# Reviewing a minibinder against a methyltransferase β-strand

A tryptophan on a β-strand marks this site on a class I SAM-dependent methyltransferase from Actinomycetes, with charged helices on either side. Every structure and binding outcome here came from computation, not experiment.

Target: MDASGRRTVWDTSEVADDFVLWDDTIGWQWGYPFVFEQLRLVRPDVRVLVDVGCGPGKVAHRAAEDHDLRVHAVDISPRMLALATARYGQPRITFHQAAGWDLPFLDDASVDAAMSCFVLVCVPRREQAQAIAAEAYRVLRPGGRFAVLNAHPGHTGVTFDSFQIGRPGAAYRAGDPIPVRLRRTDGAWVDIVDTYWPAETYHEMLSDVGFAHVWQSVPLLADARRRHGPEAGALERWATERKAPPFLLTVGEK

Starting 86-residue binder: DDEEEIDELLEKAAKKAKKIAKKNGGKAVINHGGFQLWLYAESDDDDDEEIEEYKDKIAHFFRQYLEDQGKEEDDEELIEALKKFL

Here is the predicted structure of the unmutated complex.
């Protein structure tokens, strides 16, 4: 692995600490709730969820609490898992240290839903990202869904409330390193380097591993109002996000 | 009646998407209300099996969009969505 700044190495303590401090309000306004909706977490036949790349555990915790789910929360970073366990440990959540492409503690067809948020951009090669999708496919029951959440690849160079991918005016191709900056809760902006995948590449990754149906969803202002109430998304804070939606969901059904 | 109209609209949509894919390097995208579907033209123009596959994917796609909007599965809503694509 070339560490010359091409991609951020997420198994180090320094990178983990920066992401723990990311101001994730934008994610809760425009991202994570729509992942939960696409996975149908409210349905009684959805009881077991795997969160591939759970980070500090907040999203897995919300899923477990809000939907009374059993959650397998997986991350490669022992630092992330230590933080997640300390803050969000609970009987419904089992934390596992593993690479997302190798989940030996889960049998074939043993989970009802899978999610992976901001993870496929952390590997430099398409086959690595696709291997994560393949492992999600393996563990999902027939009819189960895998949802992938990422920054919208069509909005490079746009400064959102707490993140920006790419530089204004620059063009990126599938597999390119892409600069990303994140705003922490203390106001500081920090730099990481992800891999750029176009929208169609996410779709292809899921289709190629065998999901019977794959589609994409871009949460818009109307979706925020439906989910959070009529005043949601109207705040001046969200002026950019109302016009350039910050996230892309890619969903596969087995 | 609605089933027959839906089948006819789906066939038209599938053929339109395949024509678009041929013009765009084997790929077409359907955009509707913030949802996207990618379709791939793999082989021959008049393959009835491929058209039926496209119809299934397109129908599933629009039904997922309608579900996201809080609408029950509703033949009239599906017809309207297909007409907008066409």
């Amino acid at each position: 692995m070339d560490a010359s700044g091409r991609r951020t190495v997420w198994d180090t303590s320094e990178v983990a600490d920066d992401f723990v401090l990311w101001d994730d309000t934008i994610g809760w306004q425009w991202g994570y709730p729509f992942v939960f909706e696409q996975l149908r977490l409210v349905r009684p036949d959805v009881r077991v969820l795997v969160d591939v790349g759970c980070g500090p555990g907040k999203v897995a915790h919300r899923a477990a609490e809000d939907h009374d789910l059993r959650v397998h929360a997986v991350d490669i970073s022992p630092r992330m898992l230590a933080l997640a366990t300390a803050r969000y440990g609970q009987p419904r959540i089992t934390f596992h240290q593993a690479a997302g492409w190798d989940l030996p503690f889960l049998d074939d067809a043993s989970v009802d839903a899978a999610m992976s948020c901001f993870v496929l951009v952390c590997v430099p090669r398409r086959e690595q990202a696709q291997a994560i999708a393949a492992e999600a496919y393996r563990v999902l029951r027939p009819g189960g869904r895998f949802a992938v959440l990422n920054a919208h690849p069509g909005h490079t160079g746009v400064t959102f409330d707490s993140f920006q991918i790419g530089r204004p005016g620059a063009a990126y191709r599938a597999g390119d390193p892409i600069p990303v900056r994140l705003r922490r809760t203390d106001g500081a902006w920090v730099d990481i380097v992800d891999t750029y995948w176009p929208a169609e590449t996410y779709h292809e990754m899921l289709s190629d591993v065998g999901f019977a149906h794959v589609w994409q969803s871009v949460p818009l202002l109307a979706d925020a109002r439906r989910r959070h109430g009529p005043e949601a998304g109207a705040l001046e804070r969200w002026a950019t996000e109302r016009k350039a939606p910050p996230f892309l969901l890619t969903v596969g059904e087995k | 009646d609605d089933e027959e109209e839906i089948d006819e609209l789906l066939e038209k949509a599938a053929k339109k998407a395949k024509k678009i894919a041929k013009k765009n390097g084997g790929k077409a995208v359907i955009n509707h209300g913030g949802f996207q579907l990618w379709l791939y033209a793999e082989s021959d123009d008049d393959d009835d099996e491929e058209i039926e596959e496209y119809k299934d994917k397109i129908a599933h796609f629009f039904r997922q969009y309608l579900e996201d909007q809080g609408k029950e599965e509703d033949d009239e809503e599906l017809i309207e969505a297909l007409k907008k694509f066409l």

The binder's second strand paired with the target's backbone at Q216 and V218, while its second helix lay over the target's W215. Each design below was compared with the best so far, the working design. All mutations were in the binder.

## W38->Y, H60->S, D68->W

W38 packed against the target's E200 and H203, H60 covered H213 and W215, and D68 formed a salt bridge with R226. Once all three were replaced, the predicted grip was far looser. No reliable complex emerged, perhaps because smaller side chains weakened both packing patches.

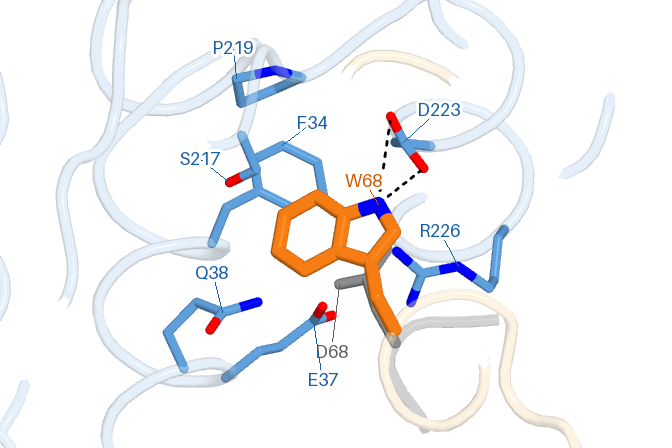
D68->W near the target's E37, D223 and R226, with the old side chain gray, the new one orange and target residues blue. Throughout, dashed lines are the polar contacts of just the one model drawn; the text goes by what most predictions agree on, which may be fewer bonds.

## F35->M, Y40->L, F61->W

F35 and F61 both rested on the target's W215, and Y40 on E204. In this mutant, predicted binding was greatly diminished. The binder's placement became uncertain; reshaping the rings around W215 may have spoiled their fit.

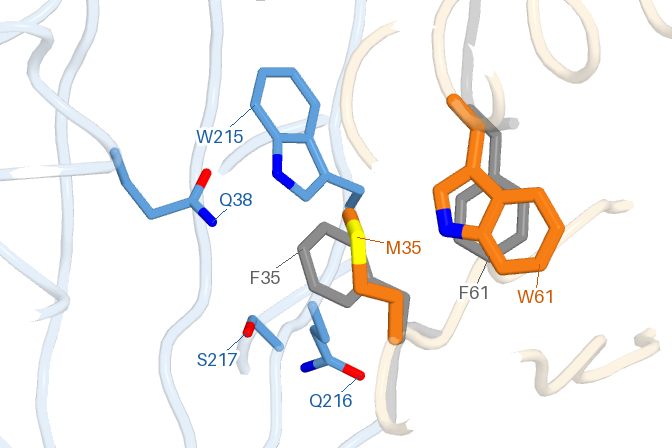
F35->M and F61->W beside the target's W215 and S217.

## F35->T, Q36->F, E67->Y

F35 lay against the target's W215 and S217, Q36 paired with Q216, and E67 formed a salt bridge with the target's R40. This variant was predicted to be less able to bind. F36 kept the backbone pairing and added packing on A199 and L248, but T35 only grazed W215, and the salt bridges from positions 67 and 68 disappeared. Those losses probably outweighed the gain.

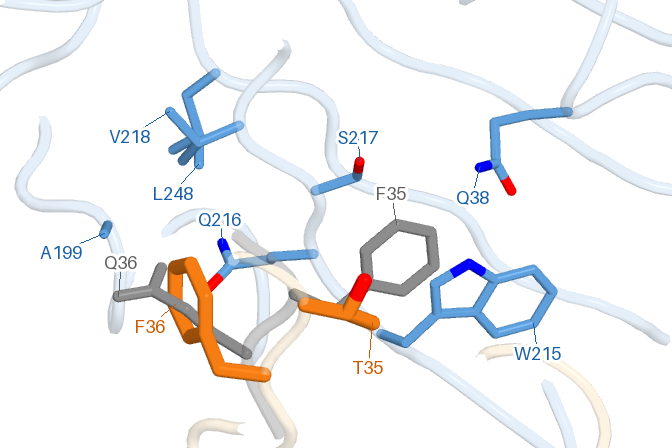
Q36->F and F35->T near the target's A199, W215, Q216 and L248.

## F35->L, L37->H, E67->D

F35 covered the target's W215, L37 brushed H203 and V214, and E67 reached the target's R40. Taken together, these mutations severely worsened predicted binding and left no dependable pose. Leucine lacks a flat ring and aspartate has less reach than glutamate, so either could have contributed.

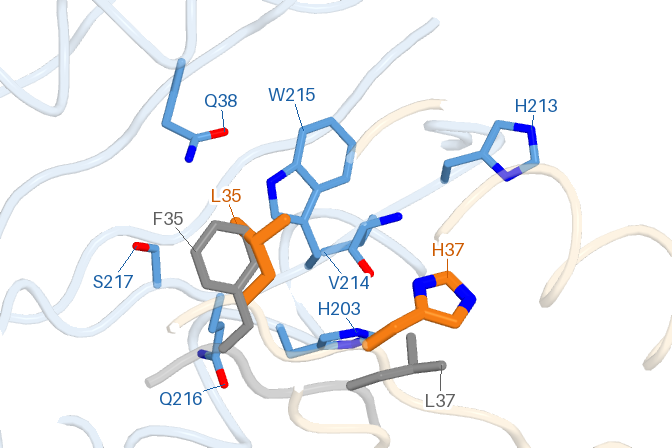
F35->L and L37->H near the target's H203, V214 and W215.

## F35->Y, Y40->P, Q64->S

F35 and Q64 packed on the target's W215, Q64 also hydrogen-bonded to R145, and Y40 touched E204. As for the mutant, its predicted binding ended up about the same, and it was not kept. Y35 preserved the packing and added a hydrogen bond to the target's Q38, possibly offsetting the lost contacts with E204 and R145.

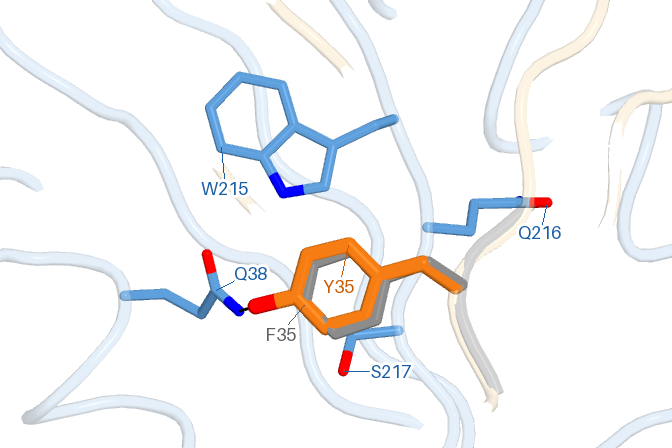
F35->Y beside the target's Q38, W215 and S217.

## F35->W, D48->E, D68->S

F35 sat on the target's W215 and S217, and D48 had no stable contact. D68 paired with R226 but also lay near the target's acidic E37 and D223. What followed from these changes was a predicted enhancement, and all three entered the working design.

W35 extended the packing to the target's Q38 and hydrogen-bonded to S217, while Q64 gained a hydrogen bond to the target's R40. S68 gave up the salt bridge but removed the like-charge pairings, and E48 stayed out of contact. The larger ring and reduced repulsion were both plausible causes, though neither was tested alone.

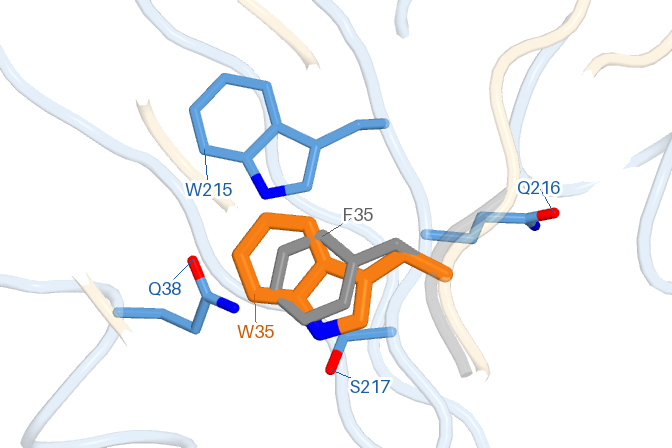
F35->W beside the target's Q38, W215 and S217.

## G33->D, L37->S, Y40->K

G33 grazed the target's L220, L37 brushed H203 and V214, and Y40 contacted H203 and E204. With these replaced, the modelled grip was about as tight, so the working design stayed. S37 hydrogen-bonded to H203 and the V214 backbone, but K40 lost tyrosine's contacts and W35 its bond to S217, an apparently even trade.

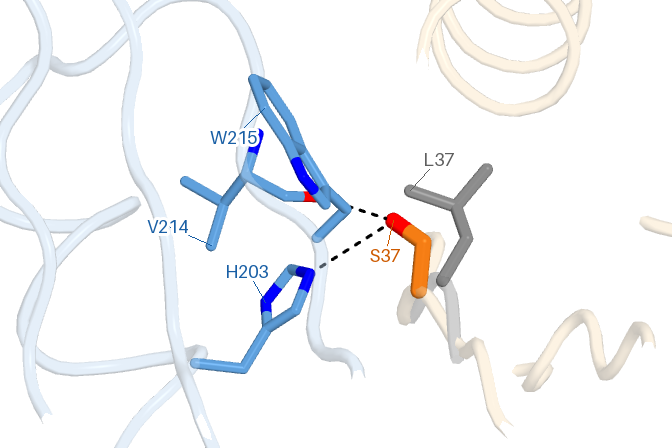
L37->S near the target's H203, V214 and W215.

## K27->H, W35->Y, E67->D

K27 formed salt bridges with the target's E200 and E204, W35 lay on W215, and E67 paired with the target's R40. Predicted binding of this mutant was sharply diminished, with no trustworthy pose. Since Y35 had been tolerated earlier, suspicion fell more on the changes to the salt-bridging residues.

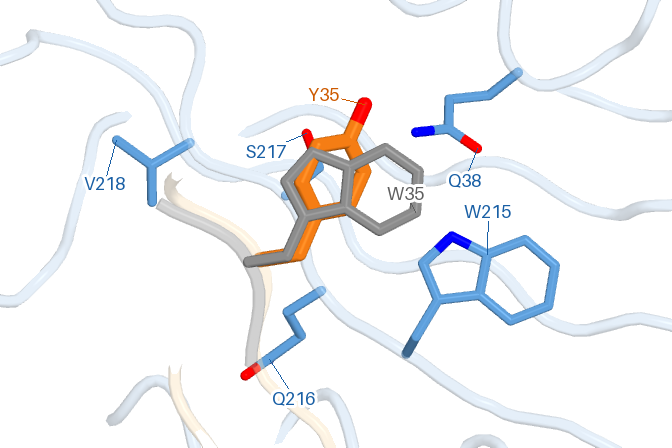
W35->Y near the target's Q38 and W215, with the variant laid onto the earlier design's pose.

## G34->M, Q36->A, S68->Y

G34 and Q36 made backbone hydrogen bonds to the target's V218 and Q216, while S68 barely reached R226. The variant was predicted to bind less well. The backbone pairing survived, M34 packed on V218 and L220, and Y68 hydrogen-bonded to the target's E37 and R226. However, W35 lost its bond to S217 and K27 its packing on E200, suggesting that added bulk shifted the binder.

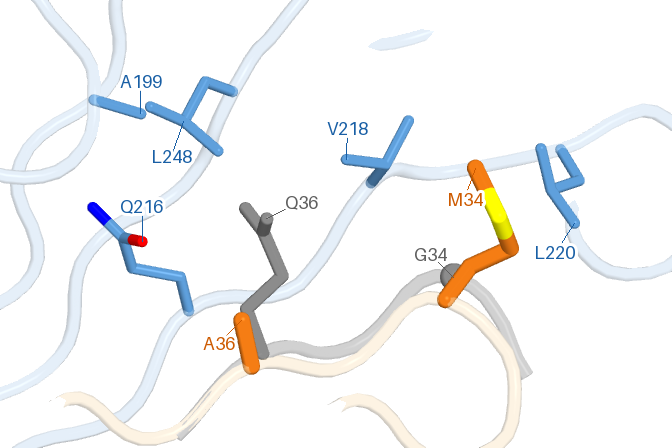
G34->M and Q36->A near the target's Q216, V218 and L220.

## L37->I, K57->R, E67->L

L37 and K57 lightly touched the target around V214 and H213, and E67 held its salt bridge. This combination worsened predicted binding. I37 and R57 remained marginal, whereas both L67 and Q64 lost their links to the target's R40. Leucine cannot complement arginine's charge, which made it the likeliest cause.

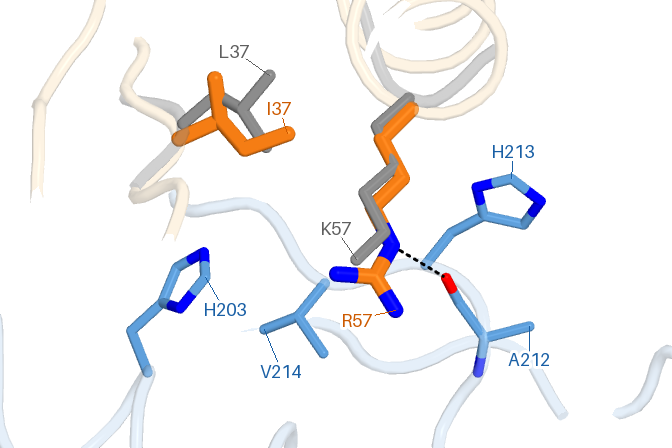
K57->R and L37->I near the target's H203, H213 and V214.

## W35->S, W38->S, Q69->Y

W35 covered the target's W215, W38 covered E200 and H203, and Q69 grazed D223 and R226. The resulting binder ended up binding worse in the prediction. S35 no longer packed on W215, and S38 retained only H203. New packing by Y69 on R226 apparently could not replace the broad tryptophan surfaces.

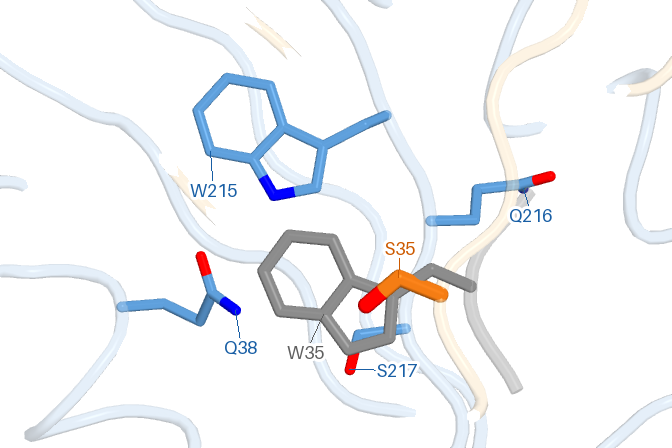
W35->S beside the target's Q38, W215 and S217.

## G34->Y, H60->L, Q69->W

G34 paired with the target's V218, H60 lay over H213 and W215, and Q69 sat at the rim near R226. These changes brought a large predicted impairment. Without a credible pose, crowding at the rim and loss of the histidine ring remained only possible explanations.

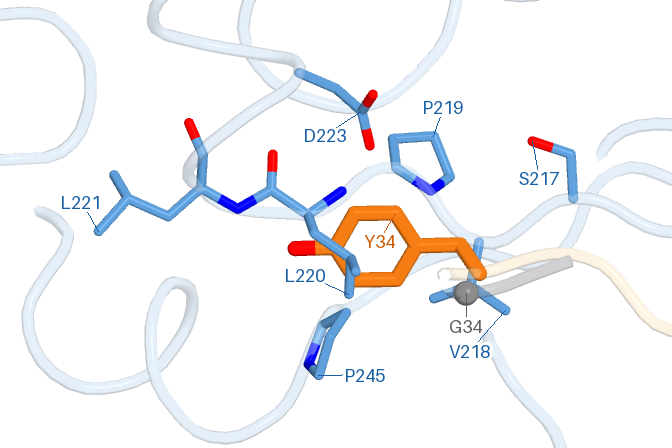
G34->Y near the target's V218 and L220, with the variant laid onto the earlier design's pose.

## G34->F, Q36->N, Q64->H

G34 and Q36 supplied the strand pairing, and Q64 hydrogen-bonded to the target's R40 and R145. Once they were mutated, the predicted grip was much looser. The pairing held and F34 packed on L220, but H64 missed R40, H60 left W215, and W35 lost its bond to S217. Bulk at position 34 may again have displaced the binder.

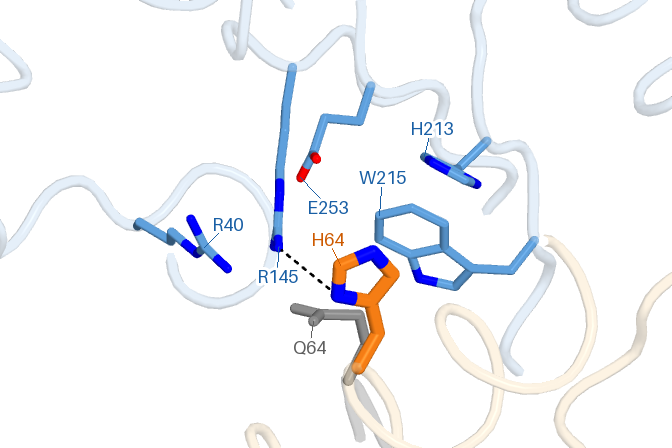
Q64->H among the target's R40, R145 and W215.

## A59->G, A81->L, K84->E

A59, in the binder's second helix, and A81 and K84, in its third, had no lasting target contact. In this mutant, predicted binding was enhanced, and it became the working design. The new residues also stayed out of contact, while W38 lost a backbone bond to the target's H203 and Y40 its packing on E204. The contacts did not explain the gain; an effect on the binder's own fold was possible.

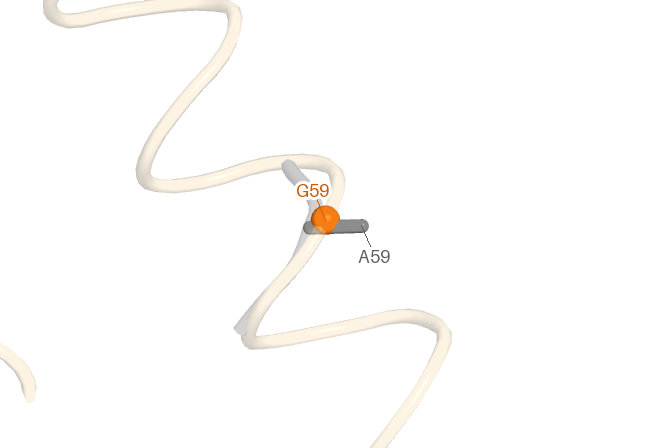
A59->G, with no target residue close enough to be drawn.

## K27->N, W35->Q, E67->I

K27 and E67 formed salt bridges with the target's E200 and R40, and W35 packed on W215. This variant was predicted to be far less able to bind, and had no well-defined pose. Removing both charges and the ring together probably left too little to orient it.

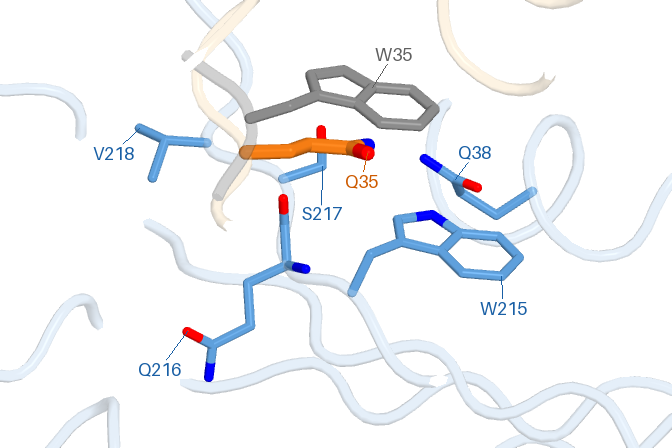
W35->Q near the target's Q38 and W215, with the variant laid onto the earlier design's pose.

## L37->S, K57->Y, Q69->N

L37, K57 and Q69 only skimmed the target, near V214, H213 and R226 respectively. Together, the mutations weakened predicted binding. S37 and Y57 each hydrogen-bonded to H203 and the V214 backbone, while N69 lost contact and W35 lost its bond to S217. The new polar contacts may not have repaid the cost of shedding water.

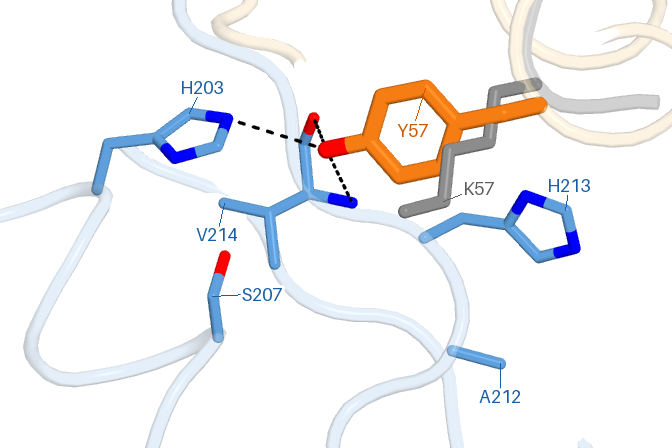
K57->Y near the target's H203, H213 and V214.

## K27->G, Y40->F, Q69->I

K27 formed a salt bridge with the target's E200, Y40 now hydrogen-bonded to that same glutamate, and Q69 grazed R226. This binder ended up far worse in predicted binding. G27 and I69 made no stable contact, and F40 packed on H203 and E204 instead. Stripping E200 of these polar partners was the probable cause.

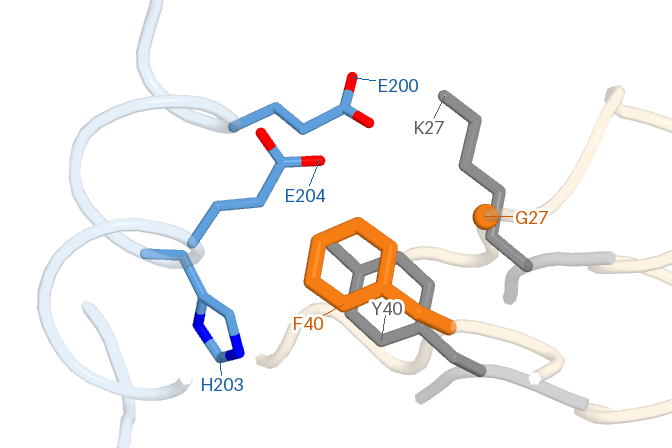
Y40->F and K27->G near the target's E200, H203 and E204.

## D56->S, H60->Y, Q64->W

D56 hydrogen-bonded to the target's H213, H60 to E253, and Q64 to R40 and R145; H60 and Q64 also packed on W215. A severe predicted impairment followed, with no reliable complex. The larger rings may have crowded W215 and disrupted the surrounding hydrogen bonds.

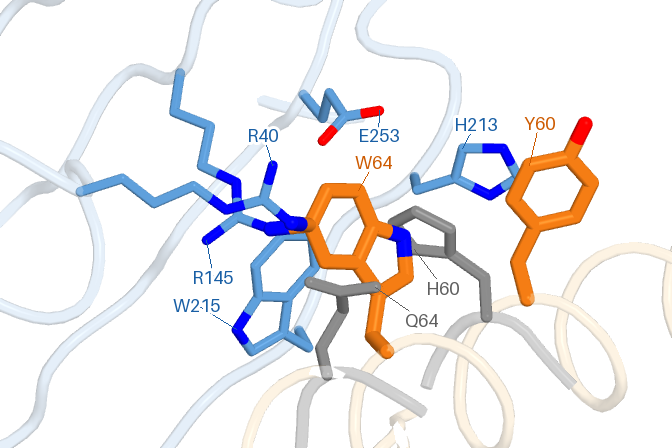
H60->Y and Q64->W near the target's R40, R145, H213, W215 and E253.

## What the target wants

The best design carried F35->W, D48->E, D68->S, A59->G, A81->L and K84->E. It was predicted to bind far better than the start, with a confidently modelled interface.

Final binder: DDEEEIDELLEKAAKKAKKIAKKNGGKAVINHGGWQLWLYAESDDDDEEEIEEYKDKIGHFFRQYLESQGKEEDDEELIELLKEFL

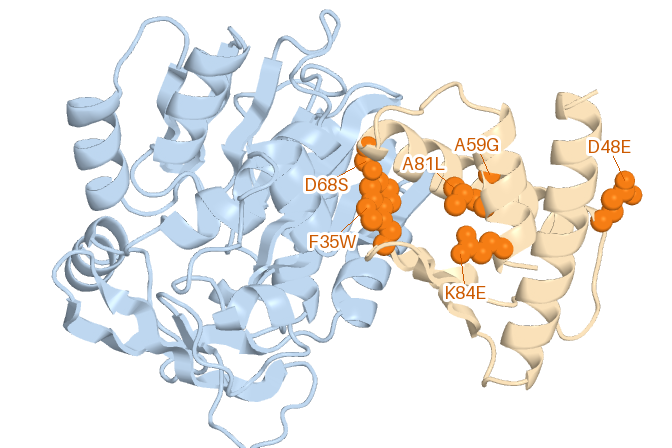
The final complex, with the target pale blue, the binder pale orange and side chains that differ from the start as orange spheres.

The predictions favored backbone pairing from binder positions 34 and 36 to the target's V218 and Q216, with glycine at 34. They favored surrounding the target's W215 with a large aromatic at binder position 35, ideally tryptophan, along with H60, F61 and Q64. The binder's W38 supplied another broad surface against the target's E200 and H203.

Around that core, they favored a positive side chain at binder position 27 for the target's E200, glutamate at 67 for the target's R40, and a small neutral residue at 68 beside its mixed charges. The binder's Y40 and Q64 were replaceable in some combinations.

Designs that lost the ring at 35, added bulk at 34, replaced H60, or altered K27 or E67 all had poorer predicted binding, and extra contacts at the rim did not rescue them. Because mutations always came in groups, these preferences remained inferences.